# A nanobody on the strand and helices of a PqqD family protein

The surface this nanobody covered on its target, a bacterial PqqD family protein, comprised a β-strand, the start of the helix that follows it, and one face of a helix near the C-terminus. All structures and outcomes here were computed, with effects on binding estimated from modelled interfaces rather than measured.

Target sequence: MRILKLSDNVSLKQYQEKYMLFDNLNGNIYKLNRLSYEILLLCDGKSTDEDIINNIINNFAVSTEKAAKDFDDIINTLLDKHYVLNII

Starting nanobody: QVQLVESGGGLVQAGGSLRLSCAASGRTDSIKVMGWFRQAPGKERESVAAISRTGFMEHYADSVKGRFTISRDNSKNTVYLQMNSLKPEDTAVYYCAASRGYGMGRESYYDYWGQGTQVTVSS

The two are predicted to dock like this:
Amino acid sequence: MRILKLSDNVSLKQYQEKYMLFDNLNGNIYKLNRLSYEILLLCDGKSTDEDIINNIINNFAVSTEKAAKDFDDIINTLLDKHYVLNII
Amino acid sequence: QVQLVESGGGLVQAGGSLRLSCAASGRTDSIKVMGWFRQAPGKERESVAAISRTGFMEHYADSVKGRFTISRDNSKNTVYLQMNSLKPEDTAVYYCAASRGYGMGRESYYDYWGQGTQVTVSS
């Protein structure tokens, strides 16, 4: 179980249907899909993995298996880059 | 244990478009990131674009933003680079690369490389 928080060193931006993550320290800009953007909005330092996955399943037309798999890829990528933090 | 095969290179006039493809085979389940690099004569190889395993995250070099689009089709283990509004400065050998780690943008992050495909943009 993890409690996930978006790093203070990144910014999320939406312009119409474009979703971006800005690394405020090095200036890198990443284009995100909508699912990953919504997941990052839920990384509030209070929600667990399960809380976030359940929210995604309820709001996207995806199976539990696919949601968990995509969630794992997204979160492990962003943890490795230090854009998401596990605060436990 | 991963083989990468590029296709789609060629000669095109400035302002034109090309689409590169990279088919991955072998033990692809360990691959976390795929990307495109390019090397012009006398220059160092540089990152062009990268895409995460599920396609949720993309990174682009500043010189190609707005003109190039990376995408993937996981059912075919294939990554694409759509190159629009091509300029003579885009002339290079383009390489597909794959990484078992999550890094993007640096050549040292990538474990597997294709043979390259030539793109030539005439003025």
């Amino acid at each position: 179980m993890r409690i996930l928080k978006l790093s203070d060193n990144v910014s999320l931006k939406q312009y119409q249907e474009k979703y971006m993550l800005f690394d405020n320290l090095n200036g890198n800009i990443y284009k995100l899909n909508r699912l990953s953007y919504e997941i990052l909005l839920l990384c509030d330092g209070k929600s667990t993995d399960e809380d976030i996955i359940n929210n995604i399943i309820n709001n996207f037309a995806v199976s539990t298996e696919k949601a968990a798999k995509d969630f794992d890829d997204i979160i492990n990528t962003l943890l490795d880059k230090h854009y998401v933090l596990n605060i436990i | 244990q991963v083989q990468l095969v590029e296709s789609g290179g060629g000669l095109v006039q400035a302002g034109g478009s090309l689409r590169l493809s990279c088919a991955a085979s072998g033990r692809t389940d360990s691959i976390k990131v795929m990307g495109w690099f390019r090397q012009a004569p006398g220059k160092e190889r540089e990152s062009v674009a990268a895409i995460s395993r599920t396609g949720f995250m993309e990174h682009y070099a500043d010189s190609v933003k707005g003109r190039f689009t990376i995408s993937r089709d996981n059912s075919k283990n294939t990554v694409y680079l759509q190159m629009n509004s091509l300029k003579p400065e885009d002339t290079a050998v383009y390489y597909c690369a794959a990484s078992r780690g999550y890094g993007m943008g640096r050549e040292s992050y990538y474990d597997y490389w294709g043979q390259g495909t030539q793109v030539t943009v005439s003025s």

Residues are numbered sequentially along each chain, not by an antibody scheme. Each variant was built on and compared with the baseline, the best design up to that point.

## 1. Thr54Ile, Tyr102Pro and Gly103Met

In the binder's CDR2, Thr54 hydrogen-bonded to target Asp73. In CDR3, Tyr102 lay against target Asn76, Thr77 and Asp80 and made a backbone hydrogen bond to Lys81, which binder Gly103 grazed. Changing them to Ile, Pro and Met made predicted binding far weaker.

The variant could not be placed reliably on the target. Isoleucine lacks a hydroxyl, proline constrains the backbone and methionine adds bulk, so any of the changes could have contributed.

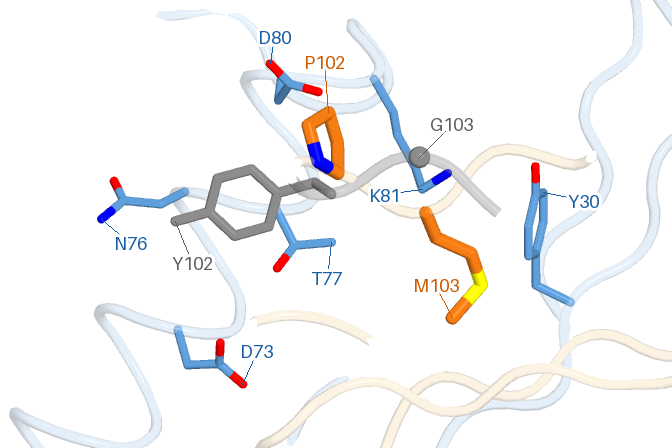
Tyr102Pro and Gly103Met, laid onto the earlier design's pose near target Thr77, Asp80 and Lys81, with old side chains gray, new ones orange and target residues blue. The close-ups each come from a single predicted structure, whose polar contacts are dashed; the text goes by what most predictions agree on, which may be fewer bonds.

## 2. Phe56Leu

Binder Phe56, in CDR2, sat among target Leu32, Ser36, Asp73, Ile74 and Thr77, with a main-chain hydrogen bond to Asn33. With leucine there, the design underperformed badly in silico.

No dependable binding mode emerged. Leucine is hydrophobic too, but probably could not fill the space between the helices as the larger, flat ring had.

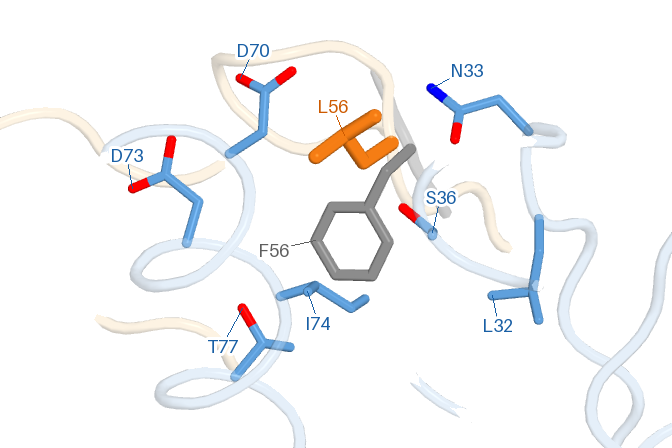
Phe56Leu among target Leu32, Ser36, Asp73, Ile74 and Thr77.

## 3. Glu58His

Glu58 of the binder's CDR2 rested against target Lys31, and their backbones were hydrogen-bonded. Predicted binding was much weaker with histidine.

The model gave no trustworthy complex. Histidine could in principle make the same backbone bond, so the loss may have involved the negative charge beside the lysine, although no salt bridge had been seen.

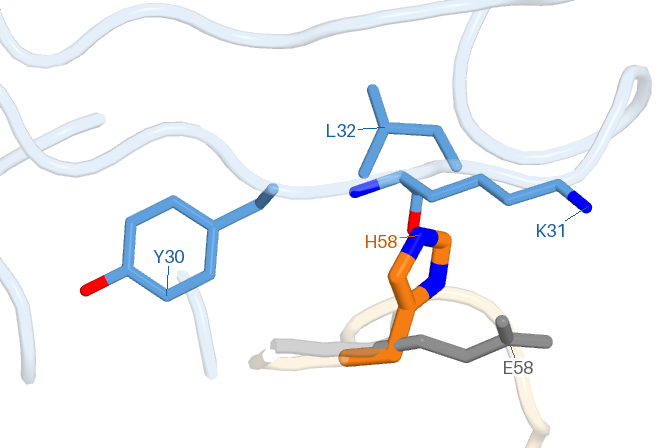
Glu58His, laid onto the earlier design's pose beside target Tyr30, Lys31 and Leu32.

## 4. Met57Glu

Binder Met57 reached from CDR2 into a pocket lined by target Tyr30, Leu32, Leu78, Lys81 and Tyr83. The glutamate variant underperformed the baseline by a wide margin in silico.

Its position on the target was uncertain. Despite the nearby lysine, this pocket is largely hydrophobic, and burying a carboxylate there was probably costly.

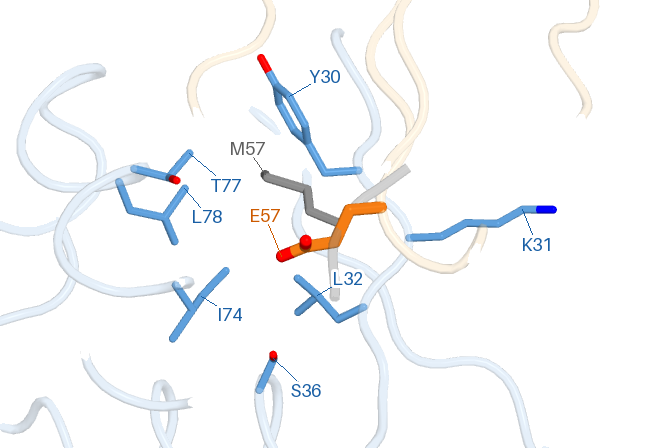
Met57Glu with target Tyr30, Leu32, Thr77 and Leu78.

## 5. Arg53Gly, Thr54Ser and Gly105Val

Binder Arg53 only brushed target Asp73, Thr54 hydrogen-bonded to it, and Gly105 in CDR3 had no consistent partner. With Gly, Ser and Val in their places, predicted binding was stronger, and this variant became the baseline.

Ser54 kept the hydrogen bonds to Asp73, Gly53 still brushed it, and Val105 lightly touched target Asn28 and Tyr30. Binder Met104 gained contact with target Lys81, while Tyr102 lost target Asn76. Smaller residues may have let CDR2 settle more comfortably, but the gain could not be assigned to any one change.

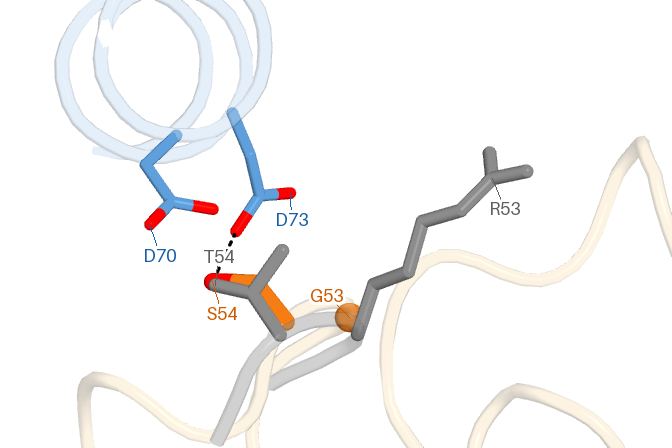
Thr54Ser and Arg53Gly near target Asp70 and Asp73.

## 6. Phe56Leu on the new baseline

Binder Phe56 now touched target Leu78 as well as its earlier partners. Substituting leucine in this setting left predicted binding far weaker.

Again there was no reliable pose. The same result in both backgrounds suggested that the pocket needed the ring's size or shape.

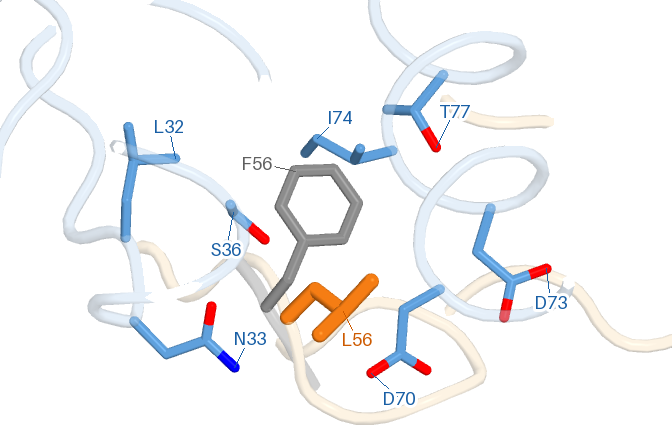
Phe56Leu among target Leu32, Asn33, Ser36, Ile74 and Thr77.

## 7. Gly53Thr

Binder Gly53 made only a glancing contact with target Asp73. Threonine at this position underperformed in silico.

Thr53 found no lasting partner, and neighbouring Ser54 lost its backbone hydrogen bond to Asp73. A β-branched residue may have disfavoured a turn conformation that glycine adopted easily.

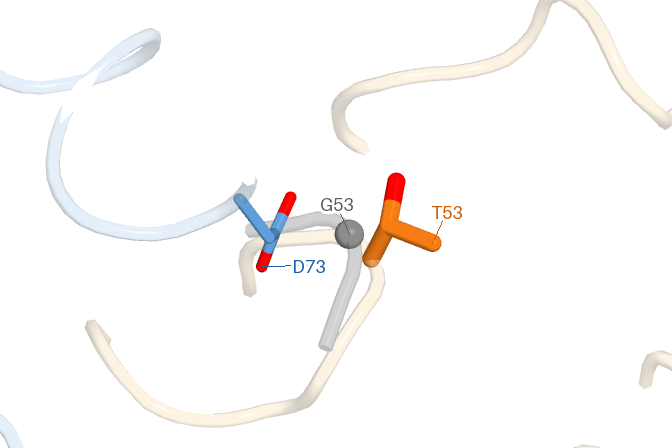
Gly53Thr beside target Asp73.

## 8. Glu58Val

Binder Glu58, still lying along target Lys31 with their backbones paired, was changed to valine. Predicted binding became much weaker.

The nanobody had no well-defined placement. Valine generally suits strands, so strand preference alone seemed insufficient; like histidine, it lacks glutamate's charge.

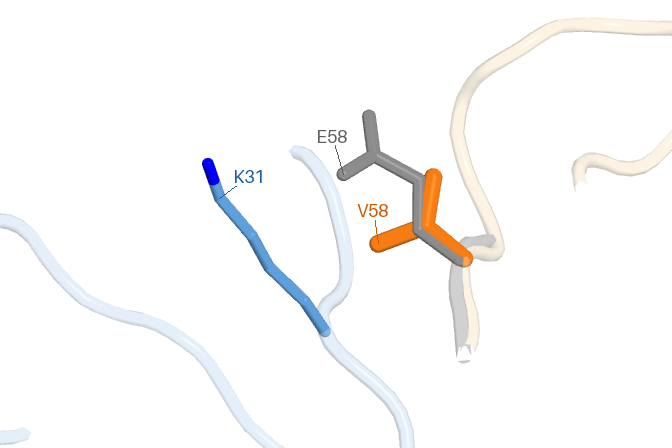
Glu58Val, laid onto the earlier design's pose next to target Lys31.

## 9. Glu58Tyr

The same binder glutamate, alongside target Lys31, was changed to tyrosine. In silico, this variant underperformed severely.

No credible complex was obtained. Neither a small hydrophobic side chain nor an aromatic one had substituted for glutamate, consistent with a preference for an acid beside Lys31, though no other acid was tested.

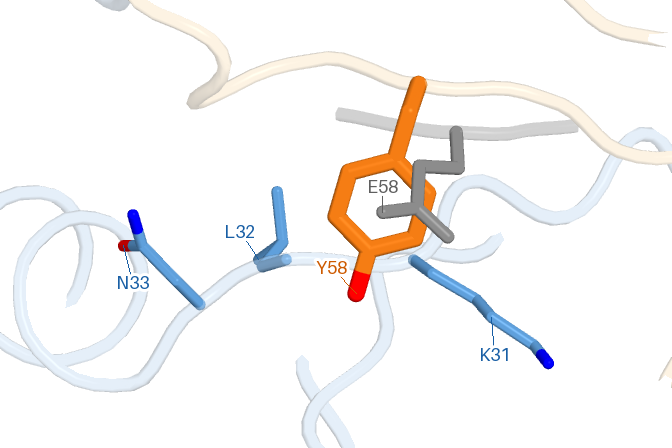
Glu58Tyr with target Lys31, Leu32 and Asn33.

## 10. Gly53Phe

Phenylalanine replaced binder Gly53, which just skimmed target Asp73. The result was weaker predicted binding.

The ring did lie against Asp73, but a carboxylate is a poor partner for a hydrophobic face. Taken with the threonine result, this suggested that the turn benefited more from glycine's freedom than from added contact.

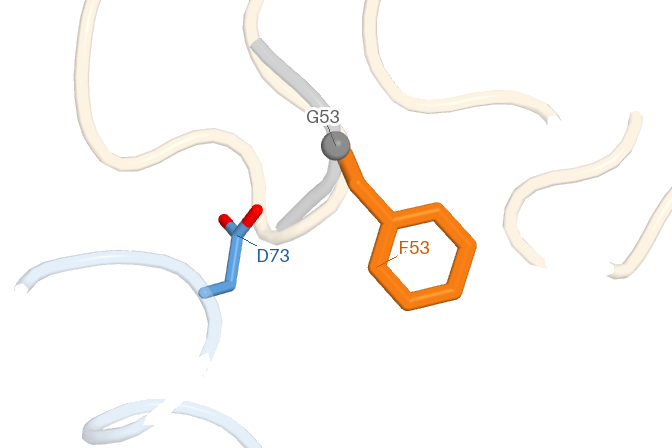
Gly53Phe beside target Asp73.

## 11. Phe56Met, Tyr102Phe and Met104Phe

Binder Phe56 occupied its pocket, Tyr102 contacted target Thr77, Asp80 and Lys81, and Met104 lay against target Tyr30 and Lys81. The variant with Met, Phe and Phe at these positions greatly underperformed in silico.

It could not be docked with any certainty. Loss of the ring at position 56 was a plausible cause given the leucine results, but the CDR3 changes were not tested separately.

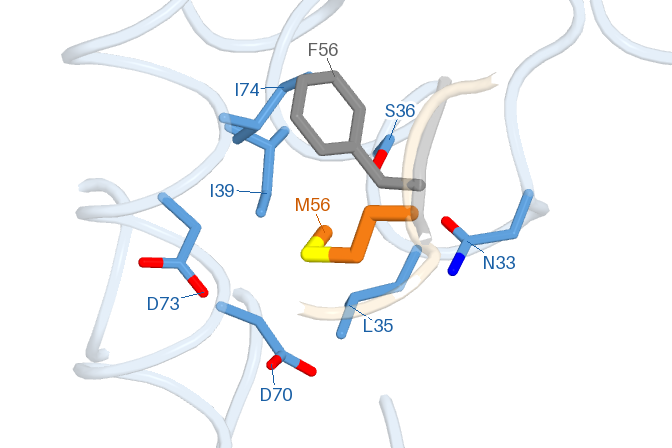
Phe56Met with target Asn33, Ser36, Asp73 and Ile74.

## 12. Tyr102Lys

Binder Tyr102 leaned on target Thr77 and Asp80, with its backbone bonded to Lys81. Lysine in its place gave weaker predicted binding.

Lys102 touched those same residues but lost the backbone bond and formed no salt bridge with Asp80. Binder Ser54 also lost its backbone bond and packing with target Asp73, and Phe56 lost contact with it. A positive charge near target Lys81 may have shifted the binder.

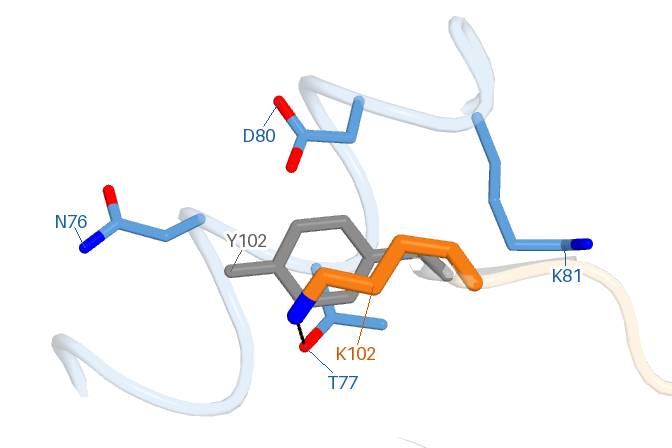
Tyr102Lys with target Asn76, Thr77, Asp80 and Lys81.

## 13. Asp29Phe

Binder Asp29, in CDR1, had no regular contact with the target. Changing it to phenylalanine left predicted binding essentially unchanged, and the baseline was kept.

Phe29 did not engage the target either, which probably explained why so different a side chain mattered so little.

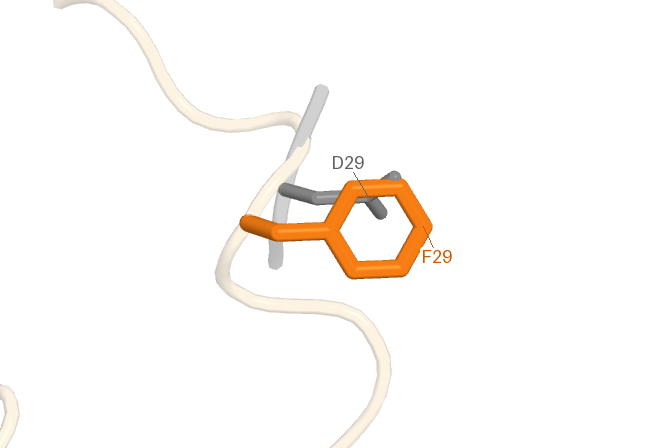
Asp29Phe, with no target residue close enough to be drawn.

## 14. Tyr109Asp

Binder Tyr109, in CDR3, made no persistent target contact. The aspartate variant outperformed the baseline in silico and replaced it.

Asp109 also stayed off the target, so the contacts did not explain the gain. An effect on loop conformation or overall charge was possible.

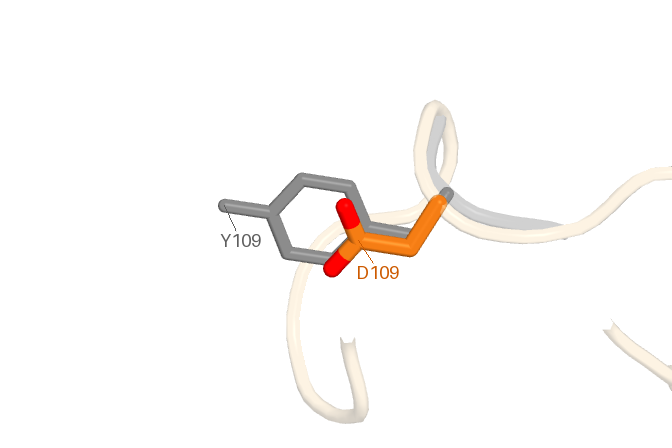
Tyr109Asp, with no target residue near enough to be shown.

## 15. Ser52Leu

Binder Ser52, in CDR2, had no stable partner on the target. With leucine, predicted binding was about the same, and the change was not carried forward.

Leu52 reached target Thr77, and binder Tyr102 gained a hydrogen bond to target Asp80. However, binder Ser54, Phe56 and Met104 lost packing against target Asp73, Leu32 and Lys81, respectively. The gains and losses apparently cancelled.

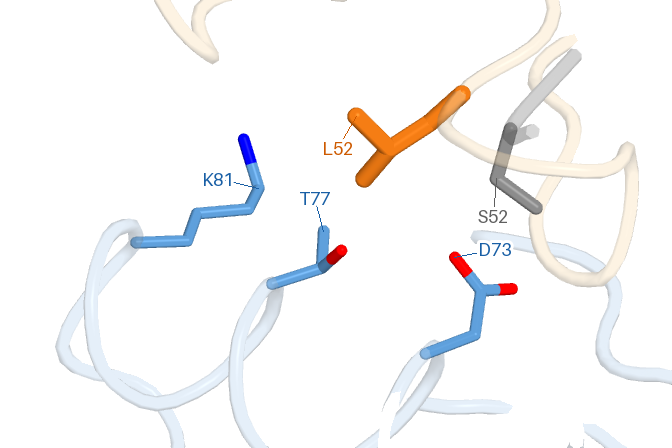
Ser52Leu near target Asp73, Thr77 and Lys81.

## 16. Ser54Tyr, Tyr102Asn and Met104Tyr

Binder Ser54 hydrogen-bonded to target Asp73, Tyr102 contacted target Thr77, Asp80 and Lys81, and Met104 touched target Tyr30 and Lys81. Changing them to Tyr, Asn and Tyr made predicted binding far weaker.

Tyr54 rested against Asp73 without hydrogen-bonding to it. Asn102 bonded to Asp80 and Lys81, Tyr104 kept the methionine's partners, and binder Lys32 gained a salt bridge to target Asp80. Meanwhile, binder Phe56 lost target Leu32 and Met57 lost target Tyr83. The new polar contacts seemingly could not offset the disturbance to CDR2, though this variant alone did not show which change caused it.

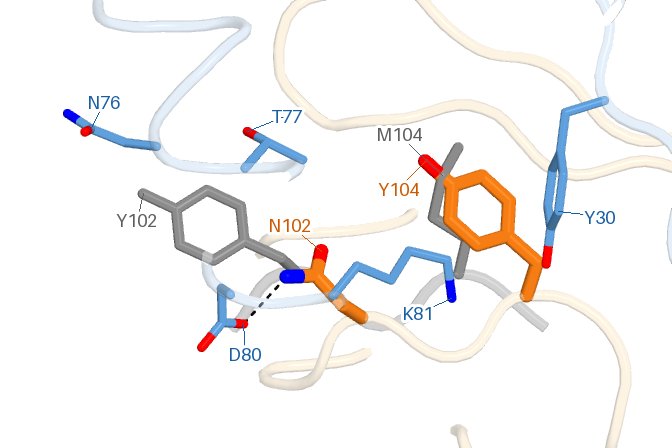
Tyr102Asn and Met104Tyr with target Tyr30, Thr77, Asp80 and Lys81.

## 17. Tyr102Asn

Binder Tyr102, lying over target Thr77 and Asp80 with a backbone bond to Lys81, was changed to asparagine on its own. This variant outperformed the baseline in silico and was carried forward.

Asn102 kept the backbone bond, nestled against Thr77 and Lys81, and hydrogen-bonded to Asp80. Binder Ser54 lost packing with target Asp73, as did Met104 with Lys81. A compact, neutral amide probably suited this charged helix face better than tyrosine or lysine. The loss in variant 16 therefore pointed to Ser54Tyr, Met104Tyr or the combination of changes.

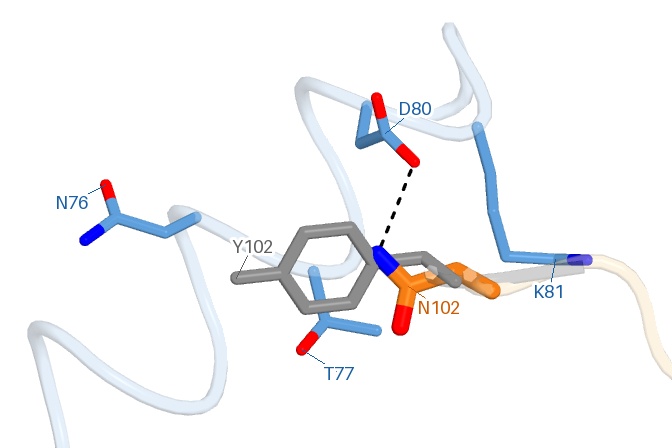
Tyr102Asn with target Asn76, Thr77, Asp80 and Lys81.

## The resulting design

Variant 17 was the best overall, carrying Arg53Gly, Thr54Ser, Tyr102Asn, Gly105Val and Tyr109Asp. Its interface was modelled with confidence, and its predicted binding was far stronger than that of the starting nanobody.

Final nanobody: QVQLVESGGGLVQAGGSLRLSCAASGRTDSIKVMGWFRQAPGKERESVAAISGSGFMEHYADSVKGRFTISRDNSKNTVYLQMNSLKPEDTAVYYCAASRGNGMVRESDYDYWGQGTQVTVSS

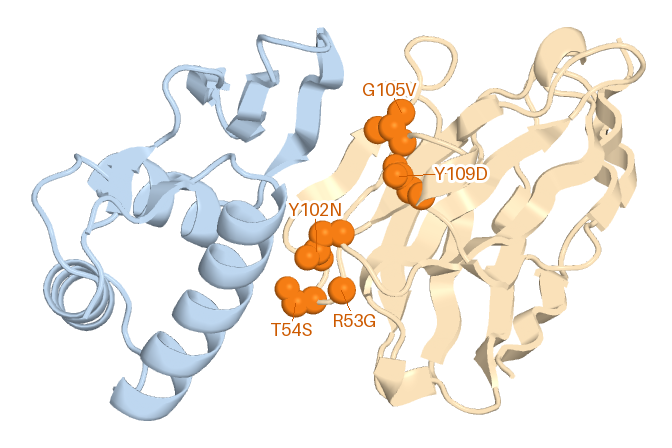
The whole final complex, with the target pale blue, the binder pale orange and side chains that differ from the start as orange spheres.

## What this target wants from a binder

The predictions favoured an interface carried by CDR2. Binder position 56 needed phenylalanine's ring among target Leu32, Ser36, Ile74, Thr77 and Leu78, and position 57 suited hydrophobic methionine in the pocket around target Tyr30 and Tyr83. Glutamate was preferred at 58, beside target Lys31. Backbone bonds to target Lys31 and Asn33 aligned this segment, while binder His59 and Met104 covered target Tyr30.

Along the C-terminal helix, the models favoured small residues: glycine at binder position 53, a small hydroxyl side chain at 54 for target Asp73, and asparagine at 102 for target Asp80 and Lys81. Aspartate at binder position 109 helped without a direct contact.

The predictions argued against leucine at binder position 56, an acid at 57, histidine, valine or tyrosine at 58, threonine or phenylalanine at 53, and lysine at 102. Extra contacts brought no predicted benefit when they came with looser packing of Phe56 and Met57.